# Shaping a minibinder for a Treponema DUF2493 protein

How does a small protein grip a surface that is both positively charged and partly greasy? The chosen site on the DUF2493 domain-containing protein from Treponema mixes flexible arginines and lysines with isoleucines, aromatic rings and glycines that leave the backbone exposed. A partner has to cover the nonpolar parts while compensating any charged group it takes out of water.

Target sequence: MEEQKNIESLYKLMINGSRGIKDSKKIYDELEKIFAAHPDFILISGEARGVDSIAEEWAKSRNLPIEQHKPDWAKYGRGAGIIRNKEMILAADFVLIFWDGKSKGTKSVIDFCEKQGKPYKLSQVALMPHENK

Starting binder, 92 residues: SSEIKEKLRKKFEQLKKMRENPKNVSKKEFEDIDKSIDKSLKEYVMKRFGLSEEEAEKILNKVGVKEEPYSDFDEVKDDIEDTYEDLKKKKQ

Modelled complex:
Amino acid sequence: MEEQKNIESLYKLMINGSRGIKDSKKIYDELEKIFAAHPDFILISGEARGVDSIAEEWAKSRNLPIEQHKPDWAKYGRGAGIIRNKEMILAADFVLIFWDGKSKGTKSVIDFCEKQGKPYKLSQVALMPHENK
Amino acid sequence: SSEIKEKLRKKFEQLKKMRENPKNVSKKEFEDIDKSIDKSLKEYVMKRFGLSEEEAEKILNKVGVKEEPYSDFDEVKDDIEDTYEDLKKKKQ
Repeated sequence: MEEQKNIESLYKLMINGSRGIKDSKKIYDELEKIFAAHPDFILISGEARGVDSIAEEWAKSRNLPIEQHKPDWAKYGRGAGIIRNKEMILAADFVLIFWDGKSKGTKSVIDFCEKQGKPYKLSQVALMPHENK
Repeated sequence: SSEIKEKLRKKFEQLKKMRENPKNVSKKEFEDIDKSIDKSLKEYVMKRFGLSEEEAEKILNKVGVKEEPYSDFDEVKDDIEDTYEDLKKKKQ
């Protein structure tokens, strides 16, 4: 008899990160750890620049599906990004967060994860204290 | 300058409250606060750096003030300052 594969909900990983974080190696390293445990996961992305874009490129290179959550700018205007982030957190099984240690936008994602009891991993990425001349 | 910044902090705090319970807020209310913040942000940038409205809009677009999930004005202000300094260096 052939094996019958059950259709299940795929593991959903949300990615989020502070504006300005561009350390692709650290982002890839964390994604690889989750991929090793969940080779079939769906990347939940808000289409933000930086972390989201880097993670999307990585997911595409591995033929992983990407679930994009676009902000509803027409309804919420400037509020759309924060509202979109809350929807993503609720949809995710796990949230991978890259924080520069000061971004209040990223802090709000952490706080909402804690409020909801959502499992997450925080990777604090030190910003360079000086620009290389 | 201090008065404009405090007005912007209050507007962003109002937006934060609206985002906490968005189902209780109309589309028009979001549109109104959005327009108010846009006007005040342009005014802040123009006065802070001595720029035209067009130049201020370019900075605000590069910062992504409509697209990024900024939680308060001070976070936006820091990115505005950084963006202006980067563009100033590039112009030289």

All structures and binding outcomes here are computed, and none is measured. Each round makes one or more replacements in the binder and compares the variant with the current lead, the best design up to that point.

## The isoleucine patch and the binder's long loop

Round 1. The binder's R19, in helix 1, lies against target G79, I82 and I83. Would R19->I be worth keeping for binding?

Result: Yes, predicted binding improves, and the variant becomes the current lead. I19 keeps those contacts and also reaches target K86. A branched hydrocarbon probably suits the isoleucines better, and it removes a positive charge from beside a basic surface.

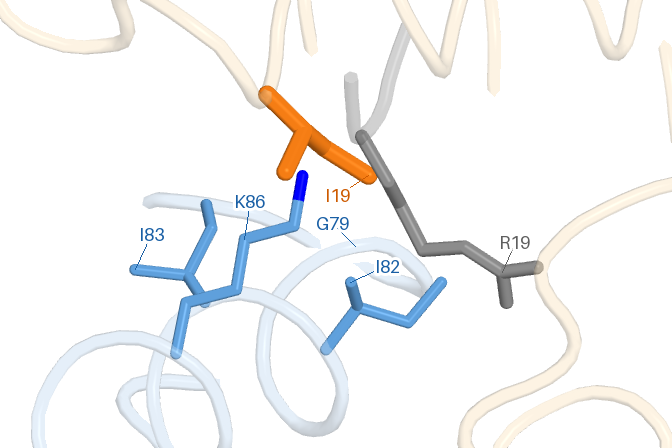
R19->I beside target G79, I82, I83 and K86, with the old side chain gray, the new one orange and the target's residues blue. These views use one predicted model apiece and draw its polar contacts as dashes; a bond that most other predictions lack is treated as absent in the text.

Round 2. The binder's V65, in the loop after helix 3, makes a backbone hydrogen bond to target R78. What does V65->Y do to complex formation?

Result: Complex formation is predicted to be disfavoured, so V65 stays. The tyrosine rests against R78, but the hydrogen bond is gone. The bulky ring may push the loop out of position.

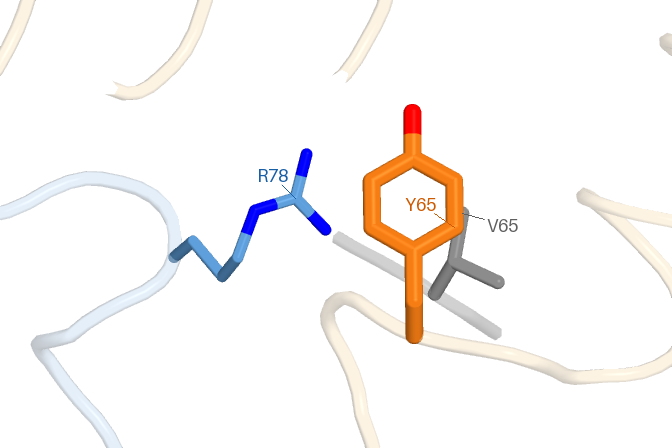
V65->Y beside target R78.

Round 3. Further along the loop, the binder's S71 only grazes target I82. Does S71->Q leave binding intact?

Result: Yes, predicted binding is essentially untouched, and the lead keeps its serine. The glutamine brushes target S108 instead, apparently trading one marginal contact for another.

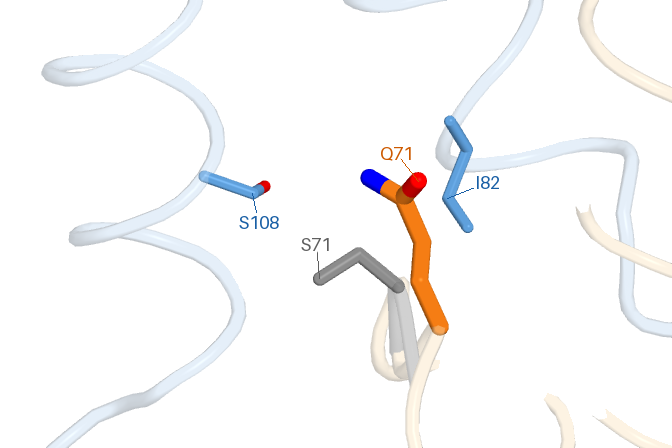
S71->Q with target I82 and S108.

Round 4. The binder's S71 still grazes target I82, and its E75, in helix 4, sits against target K104. Do S71->E and E75->D together hurt binding?

Result: No, they are predicted to help, and both enter the current lead. E71 lies against target S108 and hydrogen-bonds to it, while D75 stays on K104 and forms a salt bridge with target K107. The binder's K62 also gains a backbone hydrogen bond to target R19. Well-placed carboxylates plausibly suit this hydroxyl and these lysines, though neither replacement can take the credit alone.

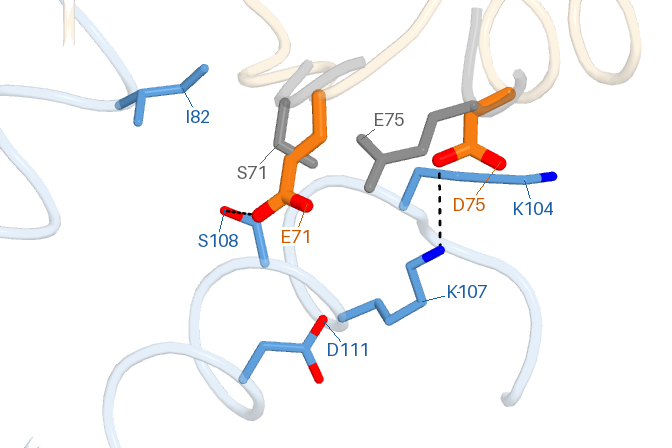
S71->E and E75->D with target I82, K104, K107, S108 and D111.

## Around the target's protruding arginine

Round 5. The binder's L15, in helix 1, presses on target R78, and its loop residue Y70 on target K104. Would L15->R with Y70->F be worth adopting?

Result: No, predicted binding declines, and the pair is dropped. R15 puts a positive charge close to R78, and F70 has no stable contact. Binder D34 loses its salt bridge and backbone hydrogen bond to R78, and binder I37 loses touch with it, although binder K66 now meets it. Repulsion probably disturbs the arginine's seat, but the missing tyrosine hydroxyl may also matter.

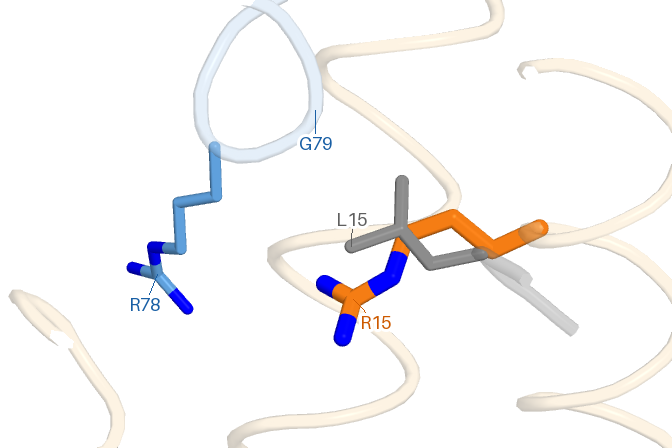
L15->R with target R78 and G79.

Round 6. In the binder, K17 has no regular target contact, F30 rests on target Y76 and I83, K62 makes a backbone hydrogen bond to target R19, and P69 covers target I82 and G105. How do K17->E, F30->M, K62->I and P69->D together affect complex formation?

Result: It is predicted to be strongly disfavoured, and none is kept. No reliable bound arrangement emerges, so new contacts cannot be read. Losing an aromatic ring and exchanging a rigid proline for a charge over a nonpolar patch are both plausible causes.

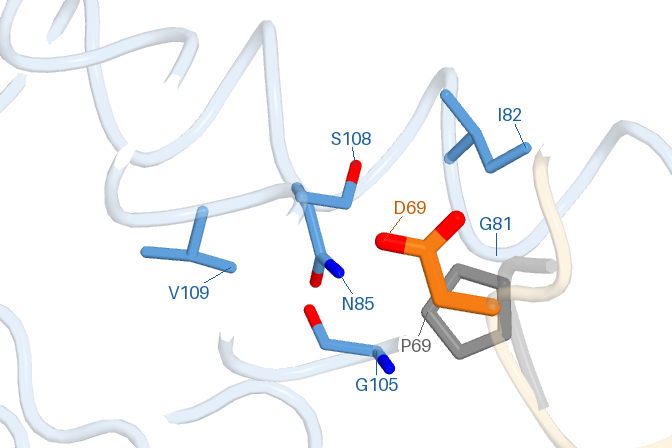
P69->D, with the variant laid onto the earlier design's pose, beside target G81, I82, N85, G105, S108 and V109.

Round 7. The binder's D32, in helix 2, makes no lasting contact with the target. Does D32->E leave binding intact?

Result: Yes, the prediction hardly moves, and D32 remains. The glutamate also stays clear of the target, so an unchanged charge away from the interface presumably matters little.

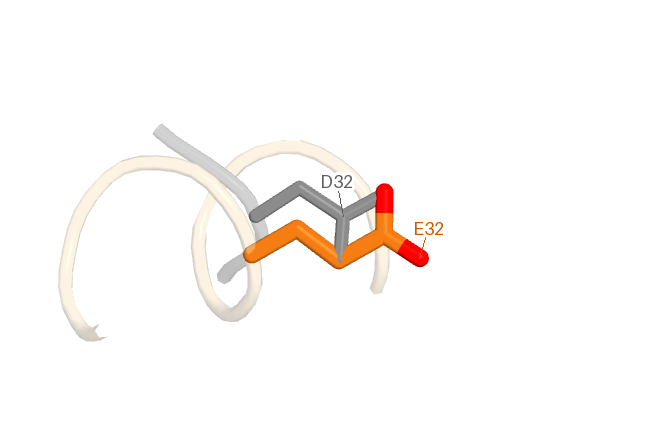
D32->E, with no target residue close enough to be drawn.

Round 8. The binder's I37, in helix 2, leans on target R78, and its E71 hydrogen-bonds to target S108. Do I37->V and E71->A hurt binding?

Result: Yes, predicted binding suffers, and the lead is unchanged. V37 still touches R78, whereas A71 no longer holds on to the target. The lost hydrogen bond is the likelier cause, although the smaller valine could contribute.

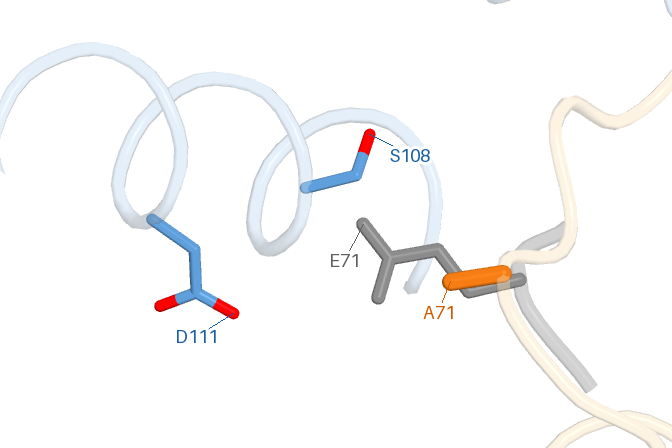
E71->A with target S108 and D111.

## The helical scaffold and its contact face

Round 9. The binder's F12 (helix 1), I59 (helix 3) and V76 (helix 4) have no steady hold on the target, and its D78 (helix 4) just brushes target K104. Would F12->W, I59->V, V76->A and D78->E be worth keeping?

Result: Yes, predicted binding improves, and all four join the current lead. W12 lightly touches target R78, the other three make no consistent contact, and binder K62 loses its backbone hydrogen bond to target R19. These contacts do not explain the gain, which might come from repacking within the binder.

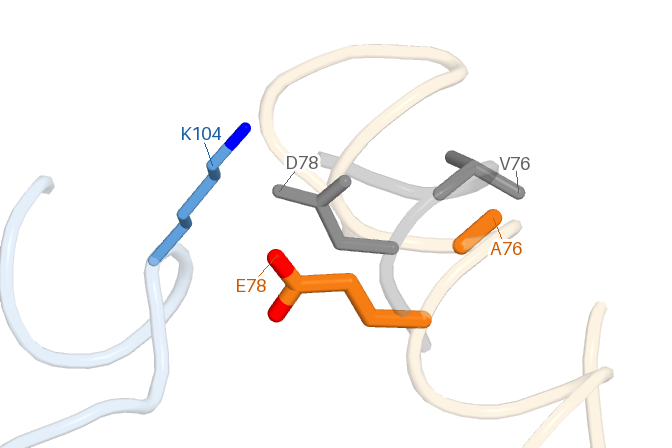
D78->E and V76->A with target K104.

Round 10. The binder's V25, in the loop between helices 1 and 2, does not engage the target. What does V25->A do to complex formation?

Result: It is predicted to leave complex formation about the same, and V25 is retained. The alanine finds no partner either, so the trimmed side chain seems to matter little to the interface.

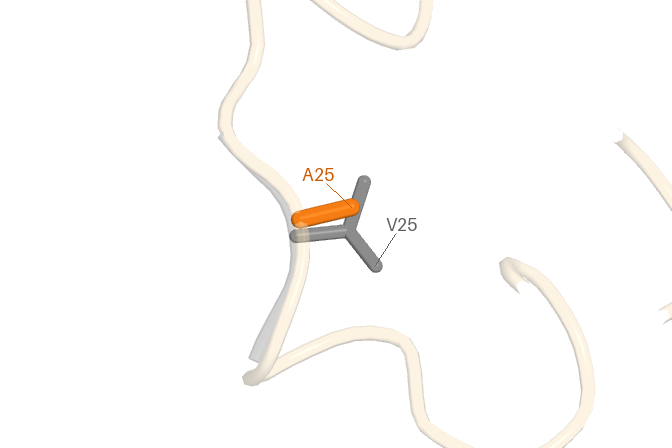
V25->A, with no target residue near enough to show.

Round 11. The binder's E54, in helix 3, has no regular partner on the target. Does E54->S leave binding intact?

Result: Yes, predicted binding is essentially the same, and the lead keeps E54. The serine is likewise out of contact, which suggests that this charge is too remote to count for much.

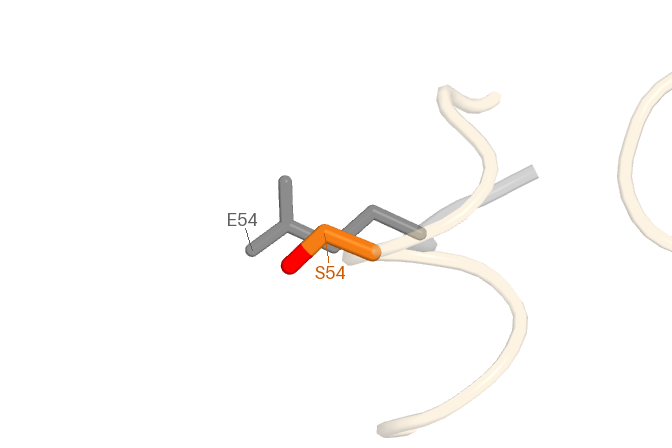
E54->S, with no target residue within drawing range.

Round 12. In the binder, I19 covers target G79, I82 and I83, and D38 forms a salt bridge with target R78. Binder K66 skims target W73 and R78, while binder T83 has no stable contact. Do I19->R, D38->Y, K66->L and T83->V hurt binding?

Result: Yes, predicted binding suffers badly, and the set is discarded. The variant has no dependable placement on the target. Undoing the replacement from round 1 while removing an acidic partner of R78 is a likely burden, but the effects cannot be separated.

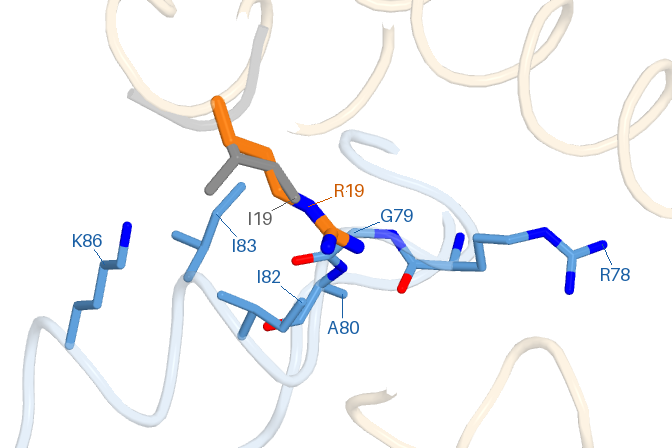
I19->R, with the variant laid onto the earlier design's pose, beside target R78, G79, A80, I82, I83 and K86.

## The charged rim

Round 13. The binder's I37 leans on target R78, and its E71 bonds to target S108. In helix 4, binder D79 forms a salt bridge with target R19, and binder D82 has no fixed partner. Would I37->L, E71->F, D79->L and D82->R be worth adopting?

Result: No, predicted binding declines sharply, and none is carried forward. L37 only grazes R78, F71 only grazes target I82, and L79 and R82 have no steady contacts. Binder E67 also comes away from target W73. Removing three acids and adding an arginine probably makes a poor match for this basic site.

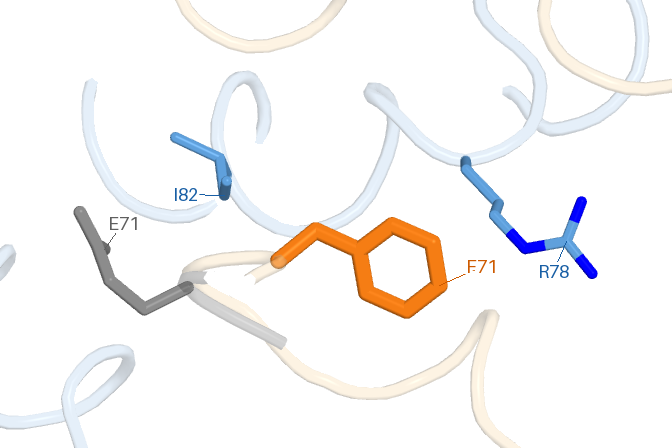
E71->F, with the old binder laid onto the new pose, beside target R78 and I82.

Round 14. The binder's loop residue K66 skims target W73 and R78. How does K66->D affect complex formation?

Result: Complex formation is predicted to be disfavoured, so K66 stays. The aspartate skims the same residues without forming a salt bridge, and the contacts leave the decline unexplained. Extra negative charge is evidently no guarantee of a better prediction.

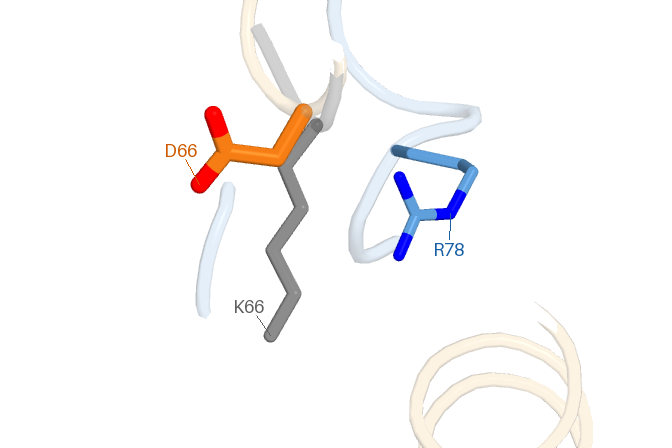
K66->D beside target R78.

Round 15. The binder's K27, in helix 2, is in light contact with target A74 and K75. Does K27->Y leave binding intact?

Result: No, it is predicted to impair binding and is not kept. Yet the tyrosine lies against K75 and hydrogen-bonds to it, and binder E71 now touches target K104. The added contacts do not account for the loss, and they show why a fuller-looking interface can mislead.

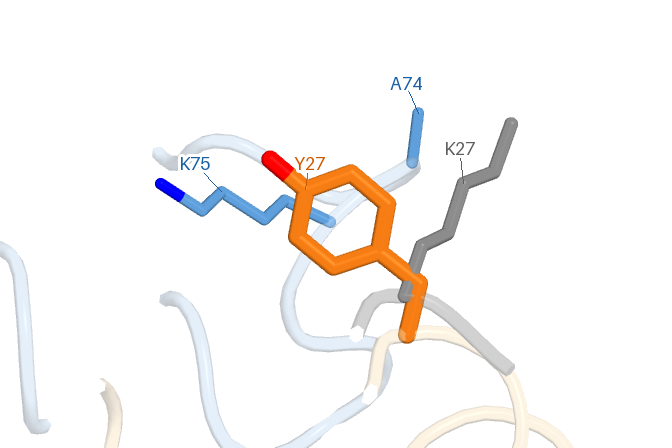
K27->Y with target A74 and K75.

Round 16. The binder's loop residue D72 forms a salt bridge with target K104. Does D72->N hurt binding?

Result: No, it is predicted to help, and the variant becomes the current lead. N72 has no stable target contact, so the reason is indirect at best. With binder D75, E78 and D79 nearby, removing a charge may ease crowding among the acids and let others pair with K104.

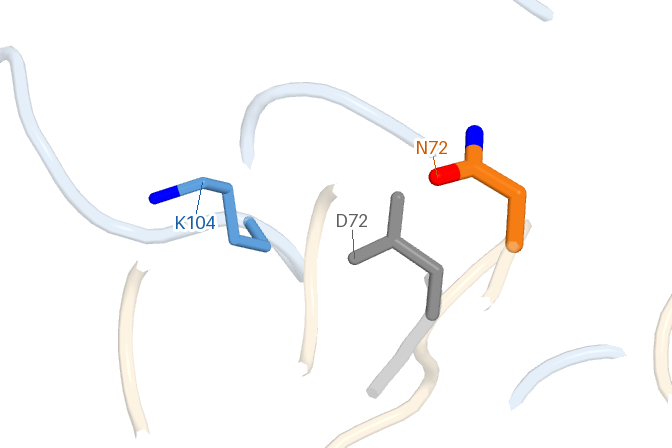
D72->N beside target K104.

Round 17. In the binder, I19 covers target G79, I82 and I83, F30 rests on target Y76, K66 skims target W73 and R78, and E67 lies against W73. Would I19->R, F30->L, K66->L and E67->D be worth keeping?

Result: No, predicted binding falls steeply, and all are set aside. No trustworthy bound arrangement is found. Round 12 shares I19->R and K66->L, which makes them suspects, though shrinking the side chains against the target's aromatic rings could also contribute. The starting binder docks with arginine at position 19, so that residue alone is unlikely to explain the collapse.

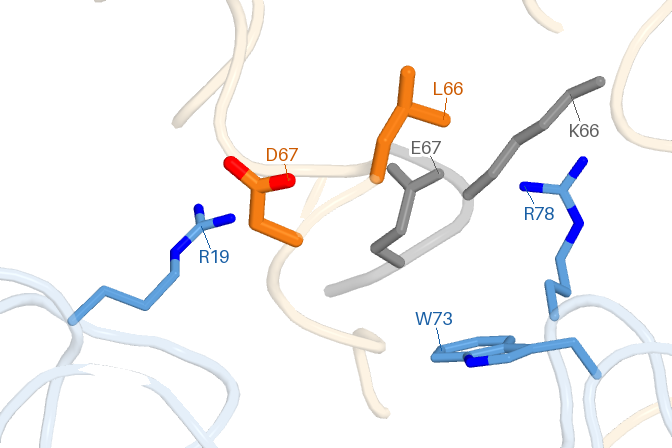
K66->L and E67->D, with the variant laid onto the earlier design's pose, beside target R19, W73 and R78.

Round 18. In the current lead, the binder's D79 forms a salt bridge with target K104. What does D79->E do to complex formation?

Result: Complex formation is predicted to be disfavoured, and D79 stays. The glutamate merely brushes target K102 and K104, and the salt bridge is lost. The charge is the same, so the longer side chain probably misplaces it.

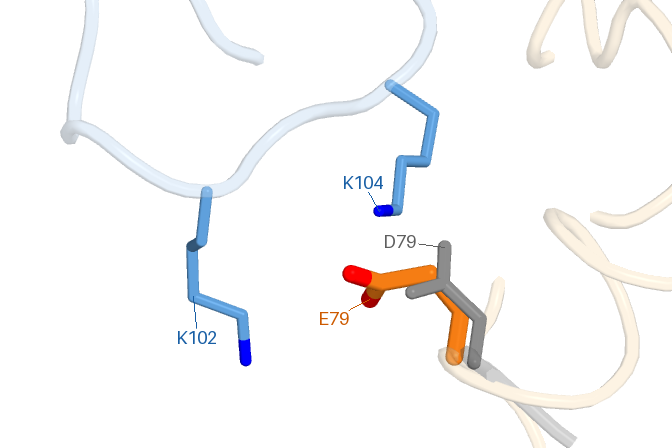
D79->E with target K102 and K104.

## The whole interface

The best design is the lead from round 16. It carries F12->W, R19->I, I59->V, S71->E, D72->N, E75->D, V76->A and D78->E. Its modelled interface is confident, and its predicted binding is far better than that of the starting binder.

Final binder: SSEIKEKLRKKWEQLKKMIENPKNVSKKEFEDIDKSIDKSLKEYVMKRFGLSEEEAEKVLNKVGVKEEPYENFDDAKEDIEDTYEDLKKKKQ

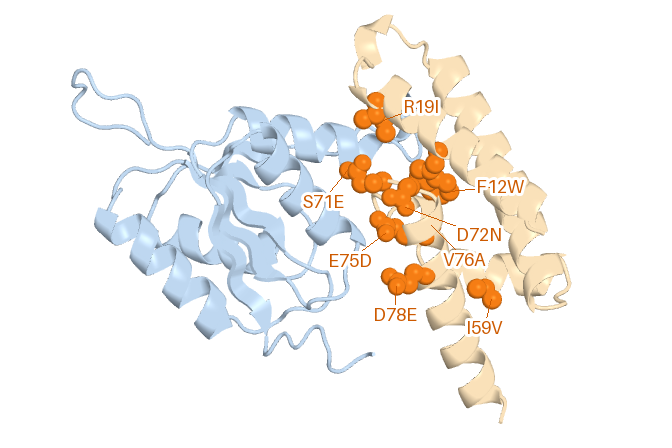
The whole final complex, with the target pale blue, the binder pale orange and the side chains that differ from the start as orange spheres.

## What this target wants from a binder

The predictions favor a snug seat for target R78. The binder supplies nonpolar walls at L15 and I37, salt bridges from D34 and D38, and backbone hydrogen bonds from D34 and V65. Next to it, the target's patch of Y76, G79, G81, I82 and I83 is covered by the binder's nonpolar I19, P22, F30 and P69, and isoleucine is preferred to arginine at position 19. Binder E67 lies against target W73.

On the polar side, the predictions favor acids in the right place and of the right length. Binder E68 pairs with target R19, and binder E71 hydrogen-bonds to target S108. Target K104 is flanked by binder Y70 and D75 and forms salt bridges with binder E78 and D79. Aspartate does better than glutamate at binder position 79, and neutral asparagine does better than aspartate at 72.

The predictions argue against tyrosine at binder positions 27 and 65 and aspartate at 66. Less certainly, since the evidence comes from combined replacements, they also argue against bringing a positive charge close to target R78, removing the acids at binder positions 38, 71 and 79, or giving up the binder's F30 and P69.